# Varying a minibinder against 5-formyltetrahydrofolate cyclo-ligase

The binder covers a surface made largely of loops, flanked by helices and short stretches of strand, on 5-formyltetrahydrofolate cyclo-ligase from Negativicoccus succinicivorans. Hydrophobic and charged side chains mingle there, facing the second and third helices of the 64-residue minibinder. All structures and outcomes here are computed, and none has been confirmed by experiment.

Target sequence: MPEMTAAQAQKKALRRPLLEQRHHFEPALVSRAICERITASAMFRDANVIFGYLAMPQEINIDPVLRAALAEGKTVAVPKLTATLGIMDAVELTSWDNLALNRWEIREPRDTAVIDPSEFDLVLAPGLAFTRNGARLGMGGGYYDRWLVHTNAKTLGICAEAFLVTQIPLTPNDVTVDAVVTETAWYTAR

Starting binder: MTNAEKYLKEALAVVNDPEIKTDDEIMDLIAEIWKKYGLSKNPDGQEALEEILGLLYERVQESR

Predicted complex (target, then binder):
Amino acid sequence: MPEMTAAQAQKKALRRPLLEQRHHFEPALVSRAICERITASAMFRDANVIFGYLAMPQEINIDPVLRAALAEGKTVAVPKLTATLGIMDAVELTSWDNLALNRWEIREPRDTAVIDPSEFDLVLAPGLAFTRNGARLGMGGGYYDRWLVHTNAKTLGICAEAFLVTQIPLTPNDVTVDAVVTETAWYTAR
Amino acid sequence: MTNAEKYLKEALAVVNDPEIKTDDEIMDLIAEIWKKYGLSKNPDGQEALEEILGLLYERVQESR
């Protein structure tokens, strides 16, 4: 088995209690308030091309933000996993009727265009936990960290207040976000 | 064992199998085990999936 670095071990130790807490957490209780803060924000208003996500059951459901973006004529993209391990594309979401389940039973747009990371104005990034200064703890796959290095978009971490933590140990490969939004507040990191 | 734990055990056997040749074949096989245990509907499923994919990614990097 591969040998863990000290930072990887610290992140795994941090993830364990957070995953237990997430198991008992109901994201639907906070998703509406979070979405309302996003759609009222300058980051959302000023963005023409948005990279969001189609939430899994334990994630904050941002479908209302994506629907509002489409209704306003903005371009919206969501992740699609590629055949290359650890690599995702951002593919256009044009219709809620054009979604299919991938091999993981995750919703993905069928046969839509890949949008280059350099075209985005705003990224709505999920995570297991965030700090108020924009550190992000993902689930360990590294997909967002590898994708985010290719964009100059503003990045917004989507988080329940209960999953804000004081510190997250970061490695050189970890990417931070510009702001974090919760159901109670907006935290500008840079 | 929970269904997520059963998944992890079986998926690790696939990840460690020297007869399986490509990332795409590995992903197809671990996705079939994922469906077998109903993990897309299970709160523990995303964490189990990302753990396996993270381990698989690290293994590929080390084989270089």
């Amino acid at each position: 088995m591969p040998e863990m670095t000290a930072a990887q071990a610290q992140k795994k130790a941090l993830r364990r209690p957070l995953l237990e807490q997430r198991h008992h957490f109901e994201p639907a209780l906070v998703s509406r308030a979070i979405c309302e803060r996003i759609t009222a924000s300058a980051m959302f208003r000023d963005a023409n091309v948005i990279f969001g996500y189609l939430a899994m059951p334990q994630e904050i459901n941002i479908d209302p933000v994506l629907r509002a973006a489409l209704a306003e004529g903005k371009t919206v993209a969501v992740p699609k996993l590629t055949a290359t391990l650890g690599i995702m594309d951002a593919v256009e979401l044009t219709s809620w009727d054009n979604l299919a389940l991938n091999r993981w039973e995750i919703r993905e747009p069928r046969d839509t265009a890949v949008i280059d990371p350099s075209e985005f104005d705003l990224v709505l990034a999920p995570g297991l936990a965030f700090t108020r200064n924009g550190a992000r703890l993902g689930m360990g796959g590294g997909y967002y960290d590898r994708w985010l290095v290719h964009t100059n978009a503003k990045t917004l971490g989507i988080c329940a207040e209960a999953f804000l933590v004081t510190q997250i140990p970061l490695t050189p490969n970890d990417v931070t976000v510009d702001a974090v939004v919760t159901e109670t507040a907006w935290y500008t990191a840079r | 064992m929970t269904n997520a734990e059963k998944y992890l055990k079986e998926a690790l056997a696939v990840v460690n199998d020297p007869e399986i040749k490509t990332d795409d074949e590995i992903m197809d096989l671990i996705a079939e085990i994922w469906k077998k245990y109903g993990l897309s509907k299970n709160p523990d499923g995303q964490e189990a999936l990302e753990e396996i994919l993270g381990l698989l990614y690290e293994r590929v990097q080390e084989s270089r």

Each candidate is built on the baseline, the best design so far, and compared with it.

## 1. Tyrosine in place of Lys35

Binder Lys35, on the second helix, rests against target Arg103 and Glu105. In the tyrosine variant, the binder's predicted hold is weaker. No reliable pose emerges, but a rigid, neutral ring may suit this spot less than a flexible, positive chain.

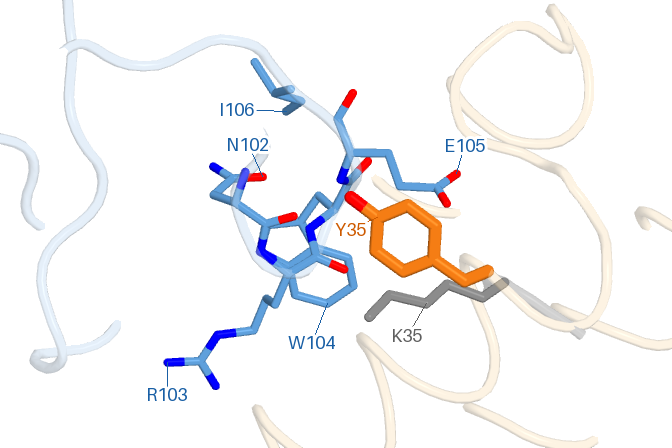
Tyrosine (orange) in place of Lys35 (gray), overlaid on the earlier pose, with target residues Asn102 to Ile106 in blue. Here and below, any dashes link polar atoms that lie close in one sampled model; the text counts only contacts that most of the models share.

## 2. Arginine in place of Lys35

The same lysine, beside target Arg103 and Glu105, now becomes arginine. The model reports improved binding, and this becomes the baseline. Arg35 keeps the Glu105 contact and hydrogen-bonds to the backbone of Arg103. Its guanidinium group probably helps by preserving the charge while offering more hydrogen-bond donors.

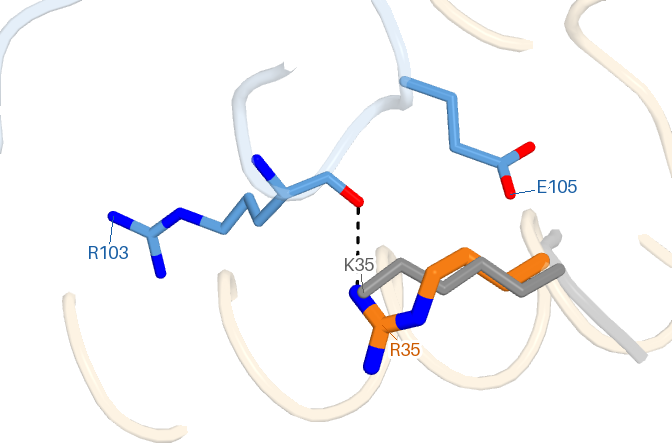
Arginine in place of Lys35, with target Arg103 and Glu105.

## 3. Methionine in place of Tyr7, lysine in place of Asp24

Binder Tyr7, on the first helix, grazes target Trp104, while Asp24, on the second, forms a salt bridge with target Arg103. This candidate is predicted to bind far more loosely, and it cannot be placed with confidence. Repulsion between lysine and Arg103 is plausible, though neither mutation is tested alone.

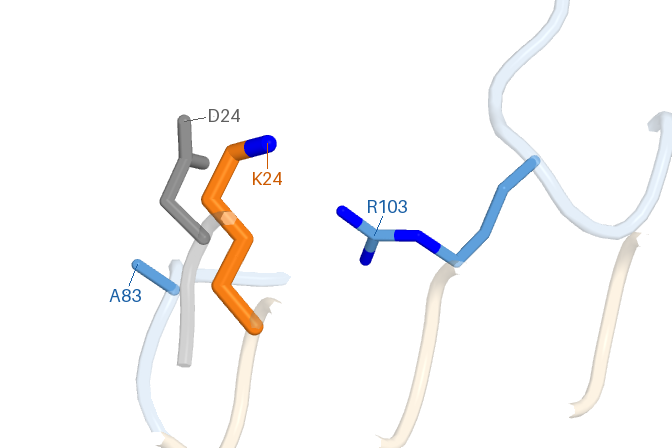
Lysine in place of Asp24, with target Ala83 and Arg103.

## 4. Methionine in place of Gln46

On the binder's third helix, Gln46 hydrogen-bonds to target Arg22 and Glu59 and lies against Met56 and Met139. Methionine here hurts computed binding. It trades those partners for target Gln58, suggesting that a long nonpolar chain fits this partly charged site poorly.

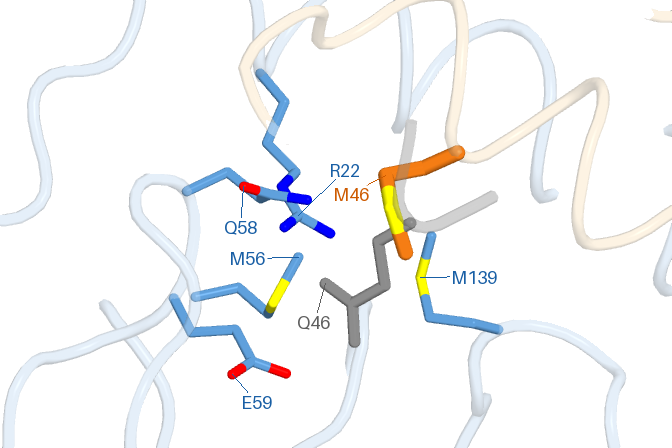
Methionine in place of Gln46, with target Arg22, Met56, Gln58, Glu59 and Met139.

## 5. Glutamine in place of Met27

Binder Met27, on the second helix, nestles against target Leu85 and Trp104. With glutamine, the modelled complex seems far more loosely bound and has no dependable pose. The two side chains are similar in size, so the likely cost is putting a polar amide between hydrophobic neighbours.

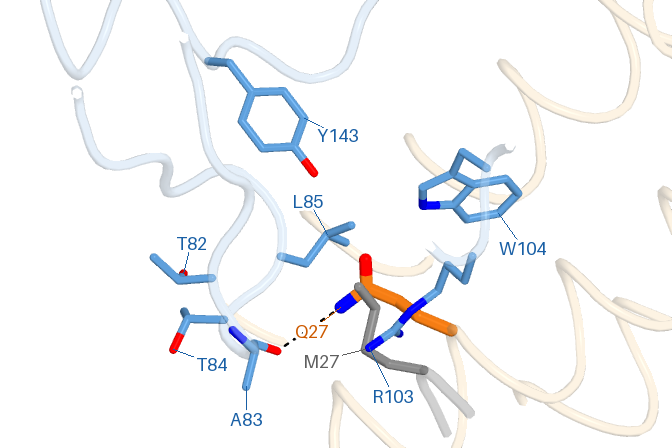
Glutamine in place of Met27, with target residues including Leu85, Arg103 and Trp104.

## 6. Asparagine in place of Ser40

Ser40, in a binder loop, hydrogen-bonds to target Glu105. In the asparagine variant, the predicted hold is about the same, so serine stays. Asn40 also bonds to Glu105, which suggests that either small polar residue can serve.

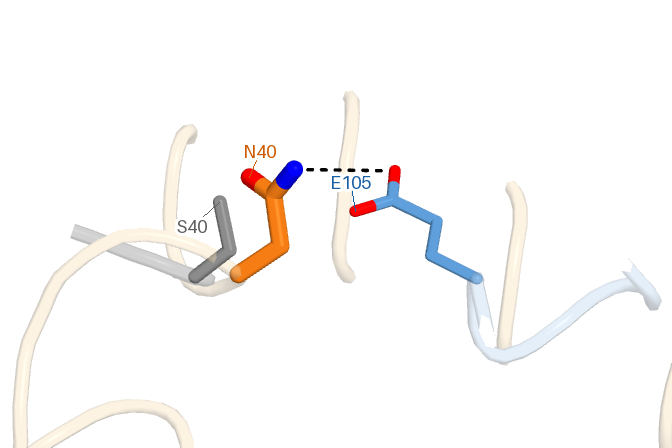
Asparagine in place of Ser40 near target Glu105, with the old binder overlaid on the new pose.

## 7. Proline in place of Asp28

Binder Asp28, within the second helix, forms a salt bridge with target Arg103. For proline, the model reports impaired binding. Pro28 only brushes Arg103, and binder Asp24 loses its own bridge to that residue. Proline has neither a charge nor a backbone amide hydrogen, so it may both remove an attraction and distort the helix.

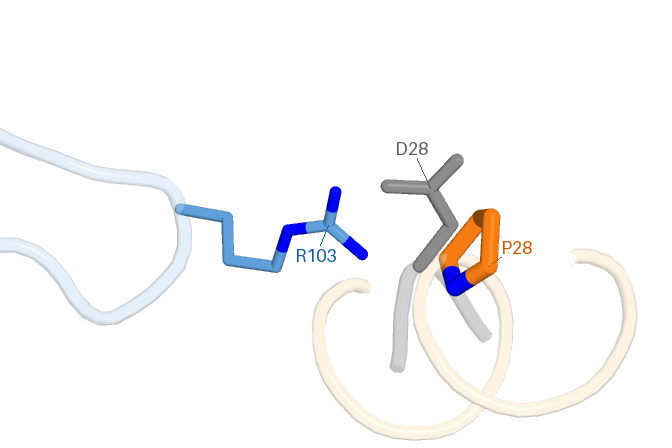
Proline in place of Asp28, with target Arg103.

## 8. Arginine in place of Ser40, asparagine in place of Asp44

Binder Ser40 bonds to target Glu105, while Asp44, early in the third helix, just reaches target His23. The candidate is expected to bind more loosely than the baseline. Arg40 meets target Pro57 and bonds to the Glu105 backbone, and Asn44 skims target Arg16. The pose shifts, costing binder Met27 its packing and Trp34 its hydrogen bond with target Trp104. That may explain the decline, but either mutation could be responsible.

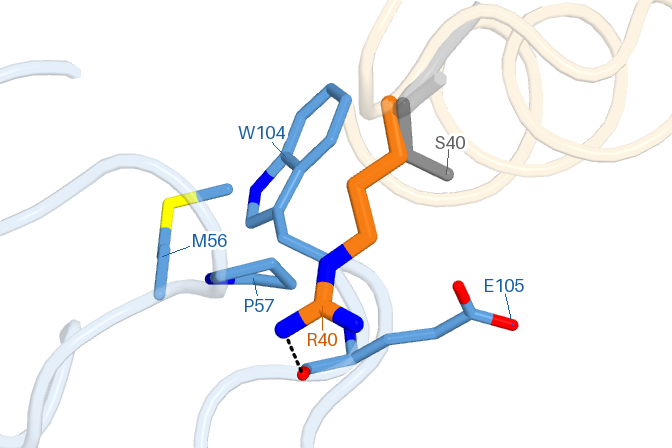
Arginine in place of Ser40 near target Met56, Pro57, Trp104 and Glu105, with the old binder overlaid on the new pose.

## 9. Glutamine in place of Tyr57

Binder Tyr57, on the third helix, lies against target Gly86 and Arg146. Glutamine hurts predicted binding. It instead touches target Leu85 and bonds to the Gly141 backbone, while binder Trp34 loses its bond to target Trp104. A slender amide apparently cannot replace the ring's broad packing surface.

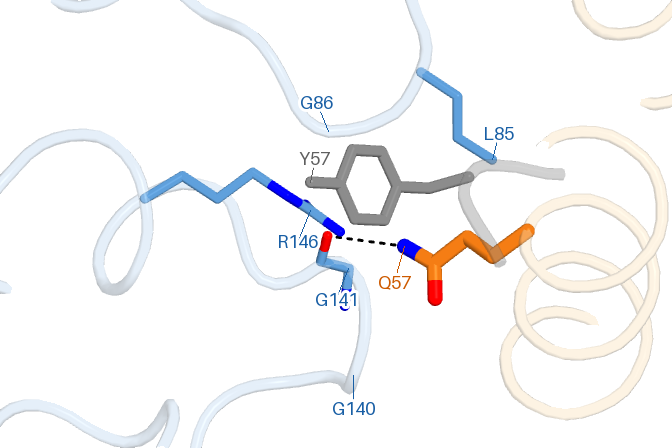
Glutamine in place of Tyr57, with target Leu85, Gly86, Gly140, Gly141 and Arg146.

## 10. Leucine in place of Met27, lysine in place of Arg35

Binder Met27 contacts target Leu85 and Trp104, while Arg35 engages the target's Arg103 backbone and Glu105. With both mutations, the modelled complex seems more loosely bound. Leu27 keeps its hydrophobic partners, and Lys35 keeps the backbone bond but leaves Glu105. Lysine has already ranked below arginine, so it probably contributes, while leucine's own effect is unknown.

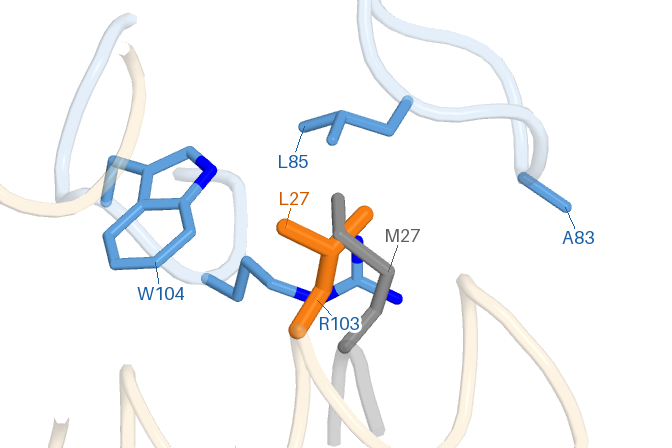
Leucine in place of Met27, with target Ala83, Leu85, Arg103 and Trp104.

## 11. Alanine in place of Glu47

Binder Glu47, on the third helix, sits against target Leu19 and Met139. In the alanine variant, the predicted hold is stronger, and Ala47 joins Arg35 in the baseline. It keeps only the Leu19 contact. A methyl group probably suits this hydrophobic patch better than a carboxylate, which is costly to shield from water.

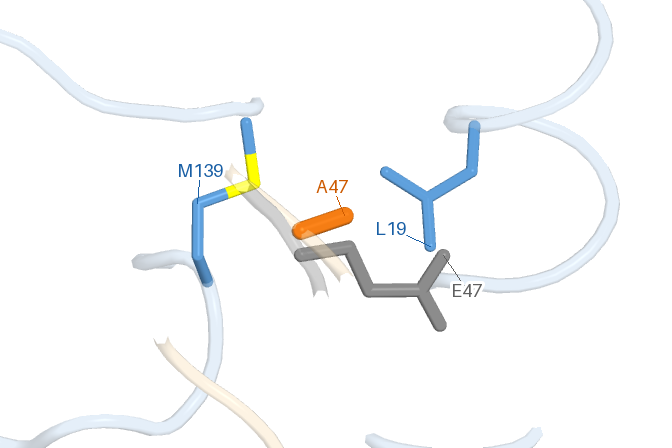
Alanine in place of Glu47, with target Leu19 and Met139.

## 12. Glutamate in place of Asp24

Binder Asp24 pairs with target Arg103, and glutamate lengthens it by one carbon. The model reports essentially unaltered binding, so aspartate stays. Glu24 makes no lasting target contact, which suggests that this particular salt bridge is dispensable.

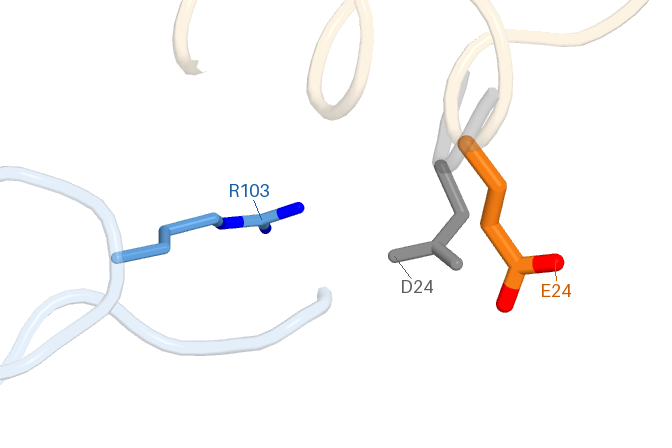
Glutamate in place of Asp24, with target Arg103.

## 13. Phenylalanine in place of Trp34, glycine in place of Glu50

Binder Trp34, on the second helix, touches target Met56 and Trp104 and bonds to the latter's backbone. Glu50, on the third, touches target Met139 and bonds to the Gly141 backbone. This candidate is predicted to bind more tightly, and both mutations enter the baseline.

Phe34 still rests on Trp104, now joined by binder Leu53, and Gly50 bonds backbone to backbone with Gly141. Binder Glu51 also gains a salt bridge to target Lys12. Smaller side chains may let the helices settle closer, though the credit cannot be divided.

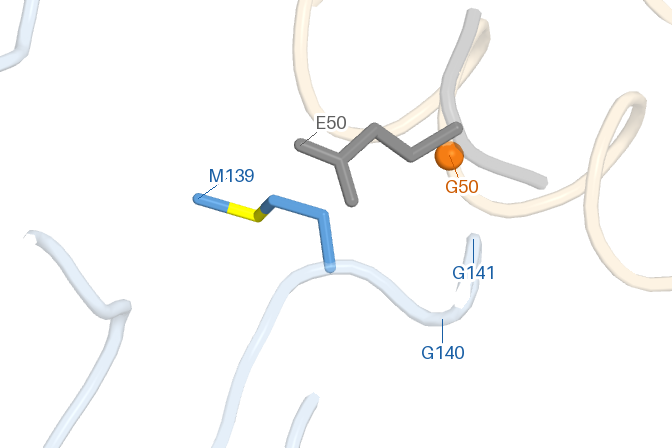
Glycine in place of Glu50, with target Met139, Gly140 and Gly141.

## 14. Glycine in place of Gln46, arginine in place of Glu62

Binder Gln46 bonds to target Arg22 and Glu59 and touches Met56 and Met139. Glu62, near the binder's end, grazes target Glu3. Together the mutations neither help nor hurt predicted binding appreciably, so the baseline stands. Gly46 only skims the two methionines, and Arg62 brushes target Pro2. New contacts from binder Asp23, Asp24 and Asp28 may offset the lost bonds.

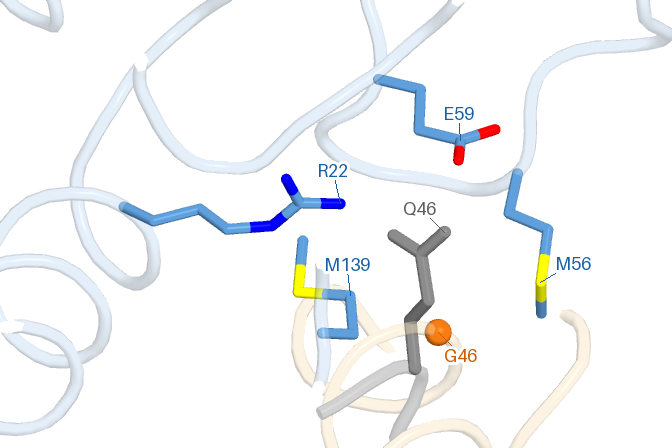
Glycine in place of Gln46, with target Arg22, Met56, Glu59 and Met139.

## 15. Tyrosine in place of Ile26, glycine in place of Gln46

Binder Ile26, on the second helix, has no consistent target contact, while Gln46 engages target Arg22, Met56, Glu59 and Met139. With this pair, the modelled complex seems more tightly bound, and both mutations are kept.

Tyr26 finds no regular partner either, and Gly46 hardly reaches the target. Binder Asp23 gains contact with target Thr84 and a bond to the Leu85 backbone. The previous candidate shows similar changes without improving, so the contacts do not clearly explain the gain, and neither mutation is tested alone.

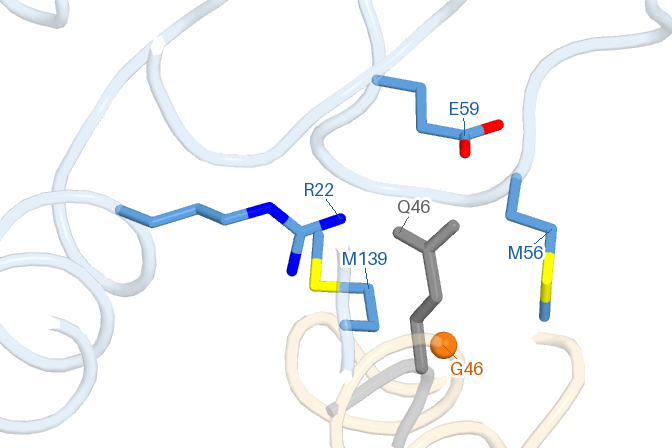
Glycine in place of Gln46 in this candidate, with target Arg22, Met56, Glu59 and Met139.

## The best design

Candidate 15 is the best overall, carrying Tyr26, Phe34, Arg35, Gly46, Ala47 and Gly50. Its predicted binding is far better than that of the start, and its interface is modelled with confidence.

Final binder: MTNAEKYLKEALAVVNDPEIKTDDEYMDLIAEIFRKYGLSKNPDGGAALGEILGLLYERVQESR

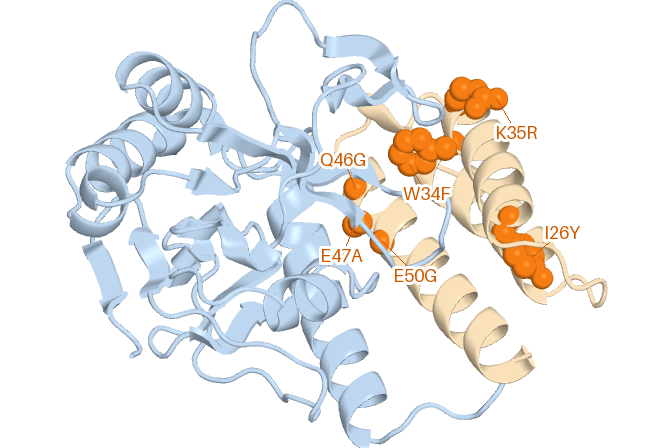
The final complex, with the target pale blue, the binder pale orange and side chains that differ from the start as orange spheres.

## What this target wants

The predictions favor a hydrophobic cluster around target Trp104, supplied by binder Met27, Ile30, Ala31, Phe34 and Leu49. Beside it, they favor an acid at binder position 28 for target Arg103, arginine at 35 for that residue's backbone, and a small polar side chain at 40 for target Glu105. Either acid serves at binder position 24.

Along the binder's third helix, they favor alanine at 47 against target Leu19 and tyrosine at 57 against target Gly86 and Arg146. Binder Gly50 is supported only together with Phe34, and Gly46 gives a gain only together with Tyr26.

The predictions argue against glutamine at binder position 27 or 57, proline at 28, tyrosine at 35 and methionine at 46. Positive charges at 24 and 40 also look unfavorable, though that evidence comes only from paired mutations.